# Design review: a minibinder for a Micrococcales ASCH domain-containing protein

The target is an ASCH domain-containing protein from Micrococcales.

Target sequence: MTEQPVIPDGTQDTRIADFWDAARGHLGWGKLDPVMGETVDGAVAPPAWSFGADPVTADALLELVLAGRKTATSTALAELTAADAPLPRVGDVSIVLDSHGDPRALLRTTAVEVVPFDAVDAEHAAAEGEGDLAAWRSEHEAVWRRSLGDAAFSPTTDVVTERFELVYPTTGAAPAVD

Starting binder sequence: GAEEPLAKIEAIQGAMDRLLPHILDSHASGKIDDAEFEQDMQVYRYLYRERERFERLRAKALRAAQ

In silico complex, binder last:
């Protein structure tokens, strides 16, 4: 299964705005709204994305996140460079969409490393929630050979490993608030 | 277009300009404690990161228009 996002950030879909309002209220950020003023968005929503792959795989990965079984993801550094995207930083937040474009999870990045592909360890692979290290390597090599090209992928290809926590909805707590 | 990211950048900068003095004054006056201060500063840092994101989007839009 691939973990690469396929939906561009910056959407102004009302579903995302409504989700962000609920999530930032949960974080306690809403108390500062009067100070920040009347921006069109109230508070600018973070990037929204979905796990890359077919819809079934994307939804399965999201369910692992919601269950607390997936707490890590990986991106090839070259993918970030090609997208003109910065490295994630500890403290960054983002919204994960399901295959229908519905926002389902707010994540906060808790750790970031850049390591060679062959240095990704079993602890990280387990945190990705999809199998052991061998399975992780087989899947990610196939994905990155396809996306980067066979000549650009090698065992020393730089991989950005990212840890995250599910901020909203909280594990075991129903998102019962409006 | 480059106009939408610019509007976002300006709105975010305005929010940051109001927010930082408020948080600092609230902390200095004792209206919020250290934990609340760190929580409120997370909002400021979030806005800073969002402004950076829209700055990149604007730069990309300007390159595409050339």
């Amino acid at each position: 299964m691939t973990e690469q996002p396929v939906i561009p950030d910056g959407t102004q879909d009302t579903r995302i705005a409504d989700f962000w309002d609920a999530a930032r209220g949960h974080l306690g950020w809403g108390k500062l709204d009067p100070v920040m003023g009347e921006t069109v968005d109230g508070a600018v929503a973070p990037p929204a994305w979905s796990f890359g792959a077919d819809p079934v795989t994307a939804d399965a990965l999201l369910e692992l996140v919601l269950a607390g079984r997936k707490t890590a993801t990986s991106t090839a550094l070259a993918e970030l460079t090609a997208a003109d995207a910065p490295l994630p930083r500890v403290g960054d937040v983002s919204i994960v969409l399901d295959s229908h474009g519905d926002p389902r999870a707010l994540l906060r990045t808790t750790a970031v490393e850049v390591v060679p592909f062959d240095a990704v360890d079993a602890e990280h692979a387990a945190a990705e929630g999809e199998g052991d290290l061998a399975a992780w390597r087989s899947e990610h090599e196939a994905v990155w050979r396809r996306s980067l090209g066979d000549a650009a992928f090698s065992p020393t290809t730089d991989v950005v490993t990212e840890r995250f926590e599910l901020v909203y909805p909280t594990t075991g707590a129903a998102p019962a608030v409006d | 277009g480059a106009e939408e990211p610019l509007a976002k950048i300006e709105a975010i900068q305005g929010a940051m300009d109001r927010l930082l003095p408020h948080i600092l004054d609230s902390h200095a006056s004792g209206k919020i404690d250290d934990a609340e201060f760190e929580q409120d500063m997370q909002v400021y840092r979030y806005l800073y990161r969002e402004r950076e994101r829209f700055e990149r989007l604007r730069a990309k839009a300007l390159r595409a228009a050339q």

All structures and binding effects described here are computed predictions, not measurements.

## Round 1: Arg18Met/Gln42Tyr

Binder Arg18, in helix 1, hydrogen-bonds to the backbone of target Val35 and Met36, while Gln42, in helix 2, only grazes target Trp29 and Arg108. The pair of edits is predicted to impair binding, so the starting design remains the parent sequence.

Tyr42 reaches target Leu27, Gly91 and Arg108, but Met18 merely rests against target Val35. Methionine cannot donate arginine's side-chain hydrogen bonds, a loss that may outweigh the tyrosine's gains.

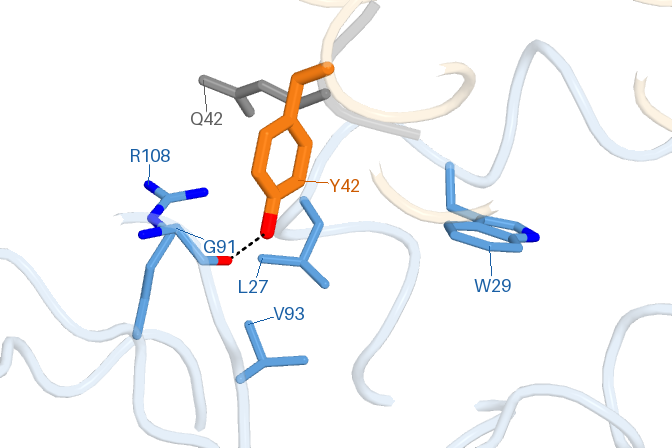
Gln42Tyr near target Leu27, Trp29, Gly91 and Arg108, with the old side chain gray, the new one orange and target residues blue. In every panel, a dashed line is a polar contact in that particular model; some don't hold up in repeat predictions, and the text doesn't count them.

## Round 2: His27Phe/Glu50Gln

His27, in binder helix 1, has no lasting target contact, and Glu50, in helix 2, leans on target Val44. Predicted affinity rises, and both edits enter the parent sequence.

Phe27 stays off the interface, Gln50 skims target Val44 through Pro47, and binder Lys60 gains contact with target Ala83 and Asp84. Removing a charge beside a nonpolar stretch may help, though neither edit is tested alone.

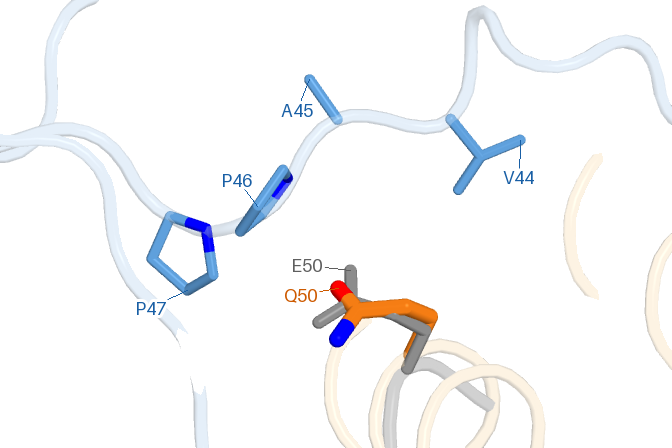
Glu50Gln beside target Val44, Ala45, Pro46 and Pro47.

## Round 3: Ala15Leu/Leu19Met

In helix 1, binder Ala15 and Leu19 both touch target Met36, and Leu19 also meets target Leu32. These edits are expected to reduce affinity and are dropped.

Leu15 contacts target Thr39 instead, Met19 retains only Leu32, and binder Arg18 loses its hydrogen bonds to the target backbone. Extra bulk may be shifting helix 1.

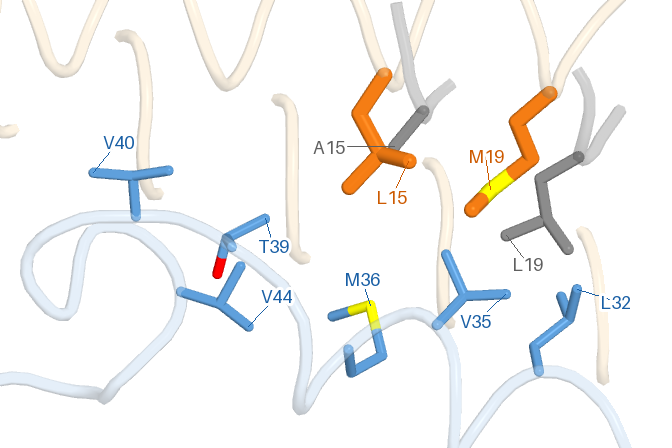
Ala15Leu/Leu19Met with target Leu32, Val35, Met36 and Thr39.

## Round 4: Arg49Gln/Arg63Pro

On helix 2, binder Arg49 lies against target Arg89 and forms a salt bridge with target Asp92, while Arg63 pairs with target Asp84. Predicted affinity is lower, and the parent sequence stands.

Gln49 hydrogen-bonds to Asp92, but the arginines' salt bridges disappear, as does the one from binder Glu52 to Arg89. Lost charge pairing is a likely cause, and proline may also distort the helix end.

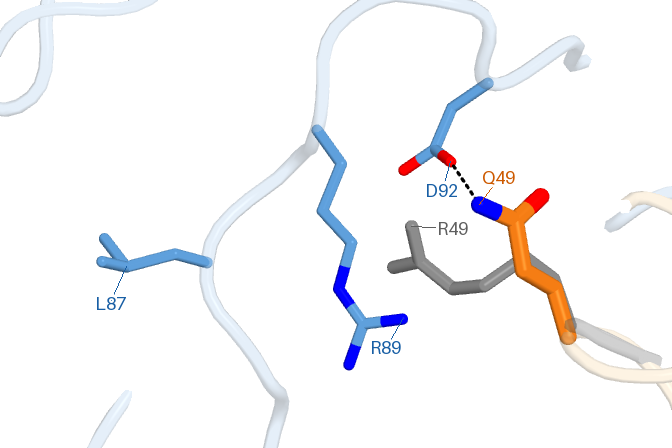
Arg49Gln with target Leu87, Arg89 and Asp92.

## Round 5: Gln42Arg/Gln50Tyr

Both binder glutamines make only light contact, Gln42 with target Trp29 and Arg108, and Gln50 with target Val44 through Pro47. Predicted affinity falls sharply, and neither edit is kept.

The variant cannot be placed reliably on the target, so contacts offer no explanation. Repulsion from Arg108 and crowding by the tyrosine are only possibilities.

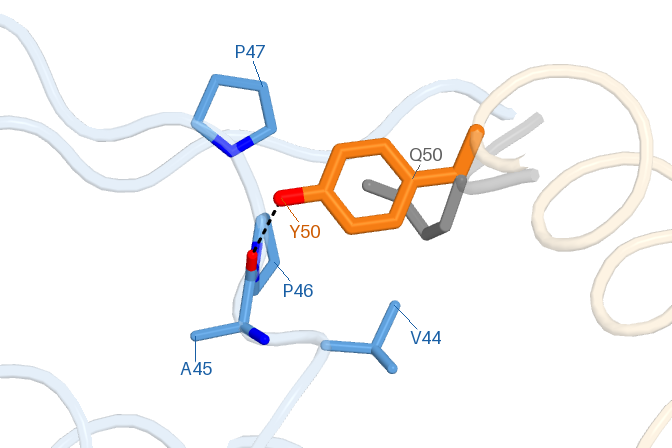
Gln50Tyr alongside target Val44 through Pro47.

## Round 6: Ala11Arg/Ala15Gly/Asp40Trp/Gln50Asn

Binder Ala11 brushes target Val40, Ala15 touches target Met36, and Gln50 skims the target's Val44 stretch. Binder Asp40, in helix 2, pairs with target Lys31 and rests on Leu32. The combination is predicted to impair binding and is set aside.

Trp40 keeps Leu32 but forfeits the salt bridge, Arg11 and Gly15 hardly reach the target, and Asn50 meets Val44. Binder Arg18 again loses its hydrogen bonds. The lost charge pair and a looser helix 1 could both contribute.

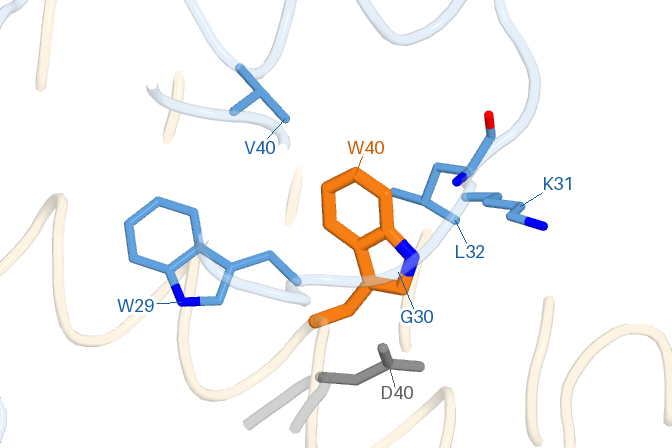
Asp40Trp near target Trp29, Lys31 and Leu32.

## Round 7: Arg49Gln

Binder Arg49, the partner of target Asp92 and neighbor of target Arg89, now changes alone. The edit is expected to reduce affinity, so arginine stays.

A neutral hydrogen bond replaces the Asp92 salt bridge, and binder Glu52 again parts from Arg89. Despite the nearby like charge, Arg49 appears to support a network of alternating charges.

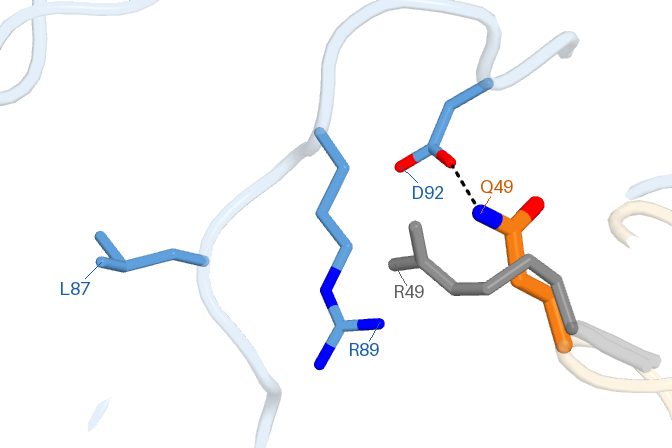
Arg49Gln beside target Leu87, Arg89 and Asp92.

## Round 8: Arg49Gly

This edit removes the binder side chain that contacts target Arg89 and Asp92. Predicted affinity falls, leaving the parent sequence unchanged.

Gly49 scarcely reaches Arg89, and binder Lys60 and Arg63 release target Asp84. Beyond losing the Asp92 bridge, flexible glycine may loosen the end of helix 2.

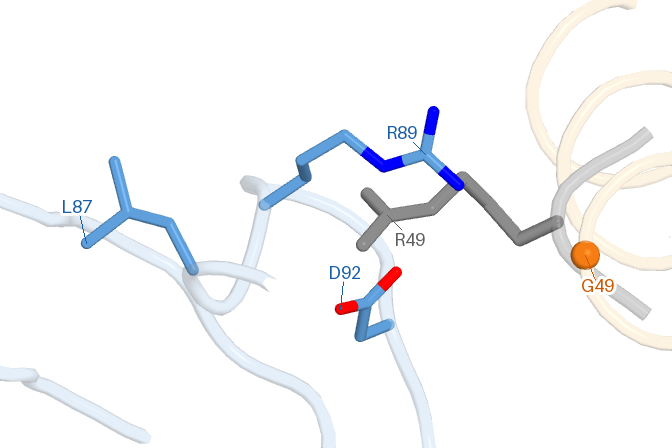
Arg49Gly with target Leu87, Arg89 and Asp92.

## Round 9: Gln50Val

Binder Gln50 sits lightly against target Val44 through Pro47. With valine there, predicted affinity is lower, and the edit is dropped.

Val50 settles against Val44, but binder Lys60 loses target Ala83 and Asp84. The added nonpolar contact seems insufficient, perhaps because β-branched valine suits a helix less well.

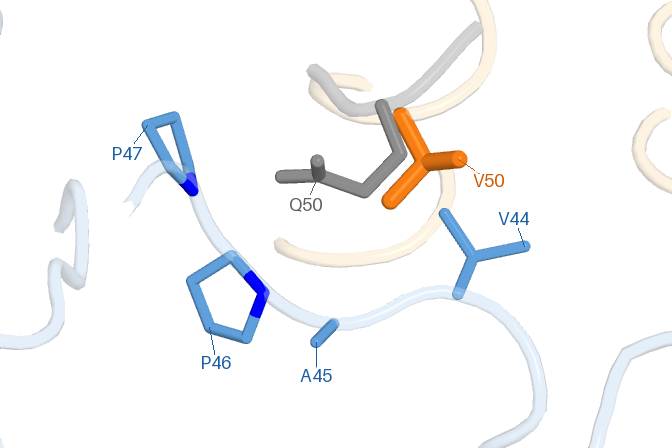
Gln50Val next to target Val44 through Pro47.

## Round 10: Glu52Tyr

Glu52, in binder helix 2, forms a salt bridge with target Arg89. Replacing it is predicted to impair binding severely, so glutamate remains.

Tyr52 finds no stable partner, and binder Arg56 moves from target Pro86 to Asp84. The acid probably matters because it offsets the positive charge where binder Arg49 meets target Arg89.

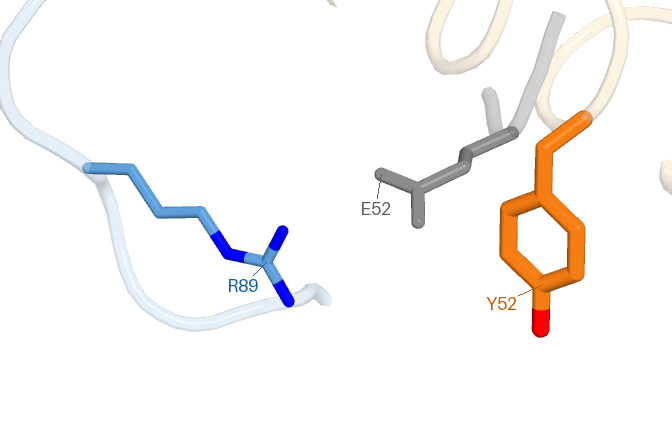
Glu52Tyr and target Arg89.

## Round 11: Leu19Pro/Leu47Glu/Arg49Gln/Lys60Arg

Binder Leu19 contacts target Leu32 and Met36. Along helix 2, Leu47 grazes target Met36, Arg49 pairs with target Asp92, and Lys60 meets target Ala83 and Asp84. Predicted affinity is far lower, and the set is discarded.

No dependable bound arrangement emerges. Proline within helix 1 and a new charge near a nonpolar surface plausibly add to the cost of Arg49Gln.

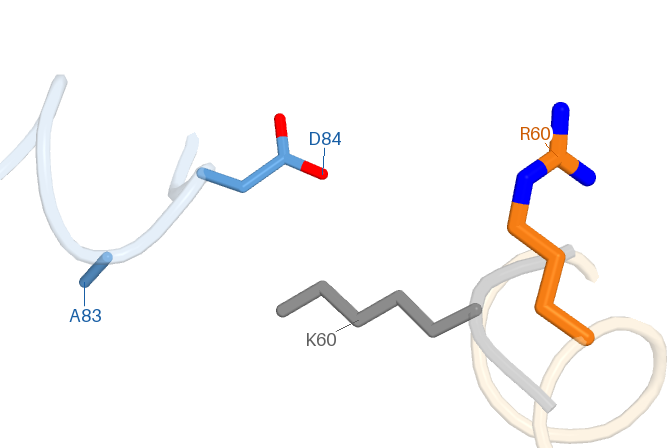
Lys60Arg near target Ala83 and Asp84, with the variant overlaid on the parent's pose.

## Round 12: Ala11Phe/Gln13Glu/Gln39Arg/Tyr46Phe

In binder helix 1, Ala11 brushes target Val40 and Gln13 has no regular partner. In helix 2, Gln39 hydrogen-bonds to the backbone of target Leu27. Binder Tyr46 nestles among target Trp20, Trp29, Pro46 and Val93 and hydrogen-bonds to the Val44 backbone. Together the edits are expected to enhance affinity, and all join the parent sequence.

Phe11 spreads over target Gly37, Glu38, Thr39 and Val44, while Glu13 remains free. Arg39 lies along target Gly28 and Trp29, near the like charge of Lys31. Phe46 loses the hydrogen bond but keeps the pocket contacts. Greater nonpolar burial may explain the gain, though no single edit can be credited.

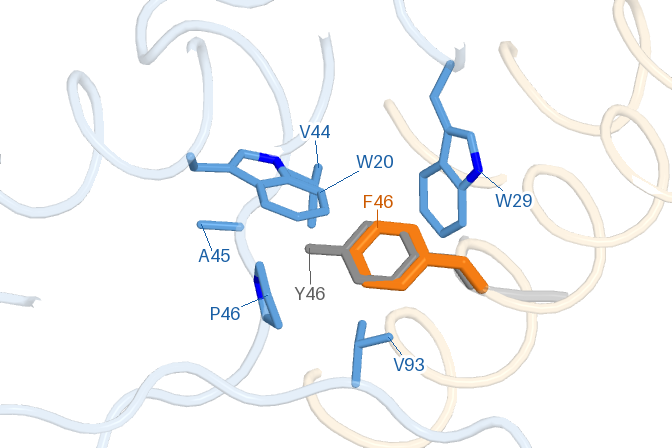
Tyr46Phe among target Trp20, Trp29, Val44, Pro46 and Val93.

## Round 13: Gly1Ser/Arg51Lys

Neither binder Gly1, at the N-terminus, nor Arg51, in helix 2, consistently touches the target. Predicted affinity is essentially unchanged, and the parent sequence is retained.

Ser1 and Lys51 also stay clear, as might be expected of mild changes outside the interface.

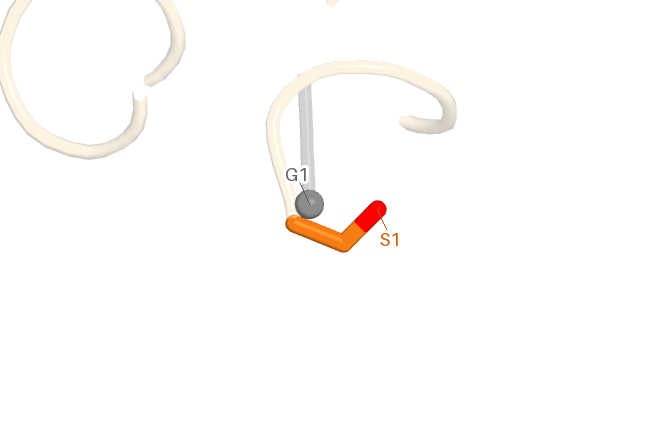
Gly1Ser, with no target residue near enough to draw.

## Round 14: Met16Leu

Met16, in binder helix 1, has no persistent target contact. The edit is predicted to improve binding and is carried forward.

Leu16 has no such contact either. Elsewhere, binder Arg49 gains a hydrogen bond to the backbone of target Leu87, and binder Val43 loses target Met36. The effect is presumably indirect, perhaps through packing between the binder's helices.

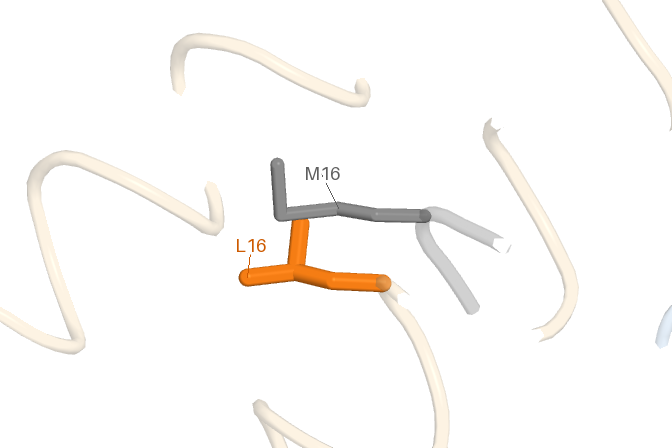
Met16Leu, with no target residue close enough to show.

## Round 15: Arg39Glu/Arg49Tyr

Binder Arg39 now rests on target Trp29 and shares a backbone hydrogen bond with target Gly30, while Arg49 engages target Leu87, Arg89 and Asp92. Predicted affinity falls steeply, so both arginines stay.

Binder Glu39 and Asp40 pair with target Lys31, but Tyr49 keeps only Arg89. Losing Asp92 fits the earlier results at position 49, although the edit at 39 may add to the cost.

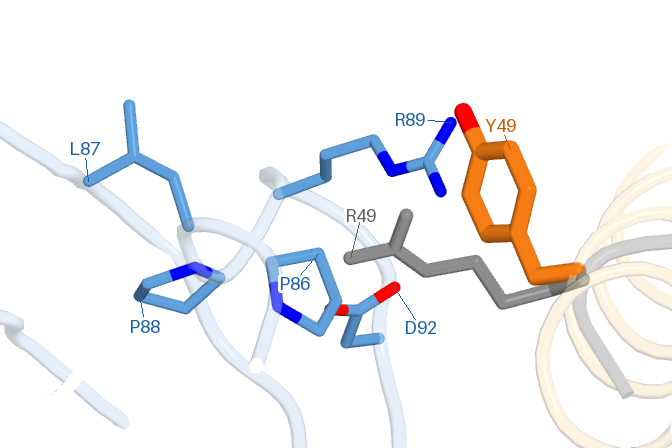
Arg49Tyr near target Leu87, Arg89 and Asp92.

## Round 16: Phe11Leu/Asp40Glu/Gln42Ala/Arg49Gln

In the parent sequence, Phe11 covers target Ala43 and Val44, Asp40 touches target Leu32, Gln42 hydrogen-bonds to target Trp29, and Arg49 holds target Leu87, Arg89 and Asp92. These edits are expected to reduce affinity and are not adopted.

Leu11 shifts to target Val40, Glu40 keeps Leu32, Ala42 nearly loses Trp29, and Gln49 retains only a hydrogen bond to Asp92. Arg49Gln could account for the decline, leaving the other edits unresolved.

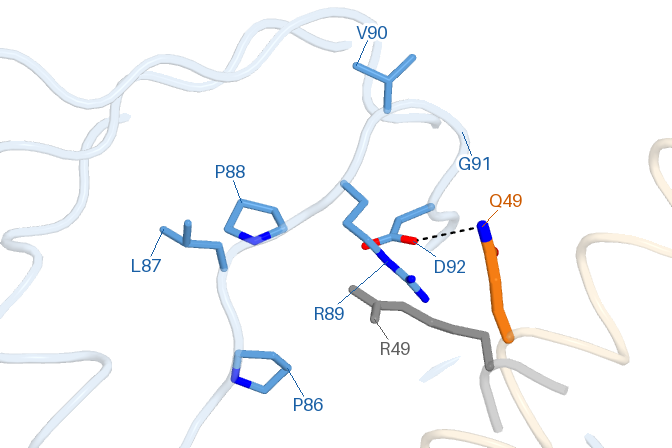
Arg49Gln beside target Pro86 through Asp92.

## The resulting design

The best design is the round 14 sequence, carrying Ala11Phe/Gln13Glu/Met16Leu/His27Phe/Gln39Arg/Tyr46Phe/Glu50Gln. Its predicted affinity is far higher than the starting design's, and its interface is modelled with confidence.

Final binder sequence: GAEEPLAKIEFIEGALDRLLPHILDSFASGKIDDAEFERDMQVYRFLYRQRERFERLRAKALRAAQ

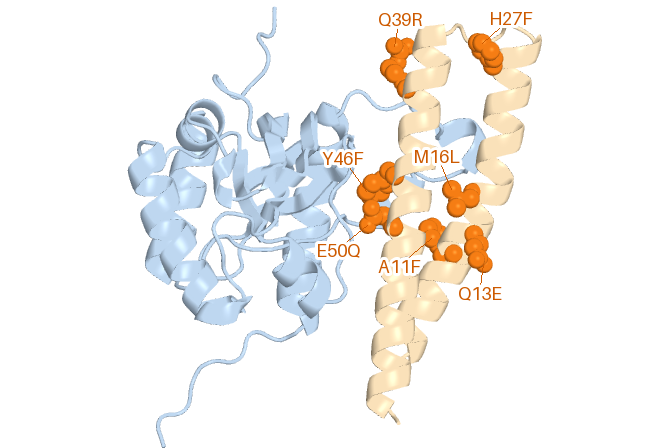
The final complex, with the target pale blue, the binder pale orange and side chains that differ from the start as orange spheres.

## What the predictions favor

The clearest preference is for arginine at binder position 49 and glutamate at 52, facing target Asp92 and Arg89. Single edits at either position lower predicted affinity. Binder Arg63 extends the charge pairing to target Asp84, though its contribution is never isolated.

The favored models also cover the target's nonpolar surface. Binder Phe46 occupies the pocket at target Trp20 and Trp29, Phe11 covers target Val44, and Leu19 and Val43 meet target Leu32. A small alanine at binder position 15 and arginine at 39 fit this arrangement, on evidence from combined edits only. Single edits favor glutamine over valine at 50 and, away from the interface, leucine over methionine at 16.

The predictions argue against proline or glycine within the helices, and against trading the charged side chains at 49 and 52 for neutral or aromatic ones.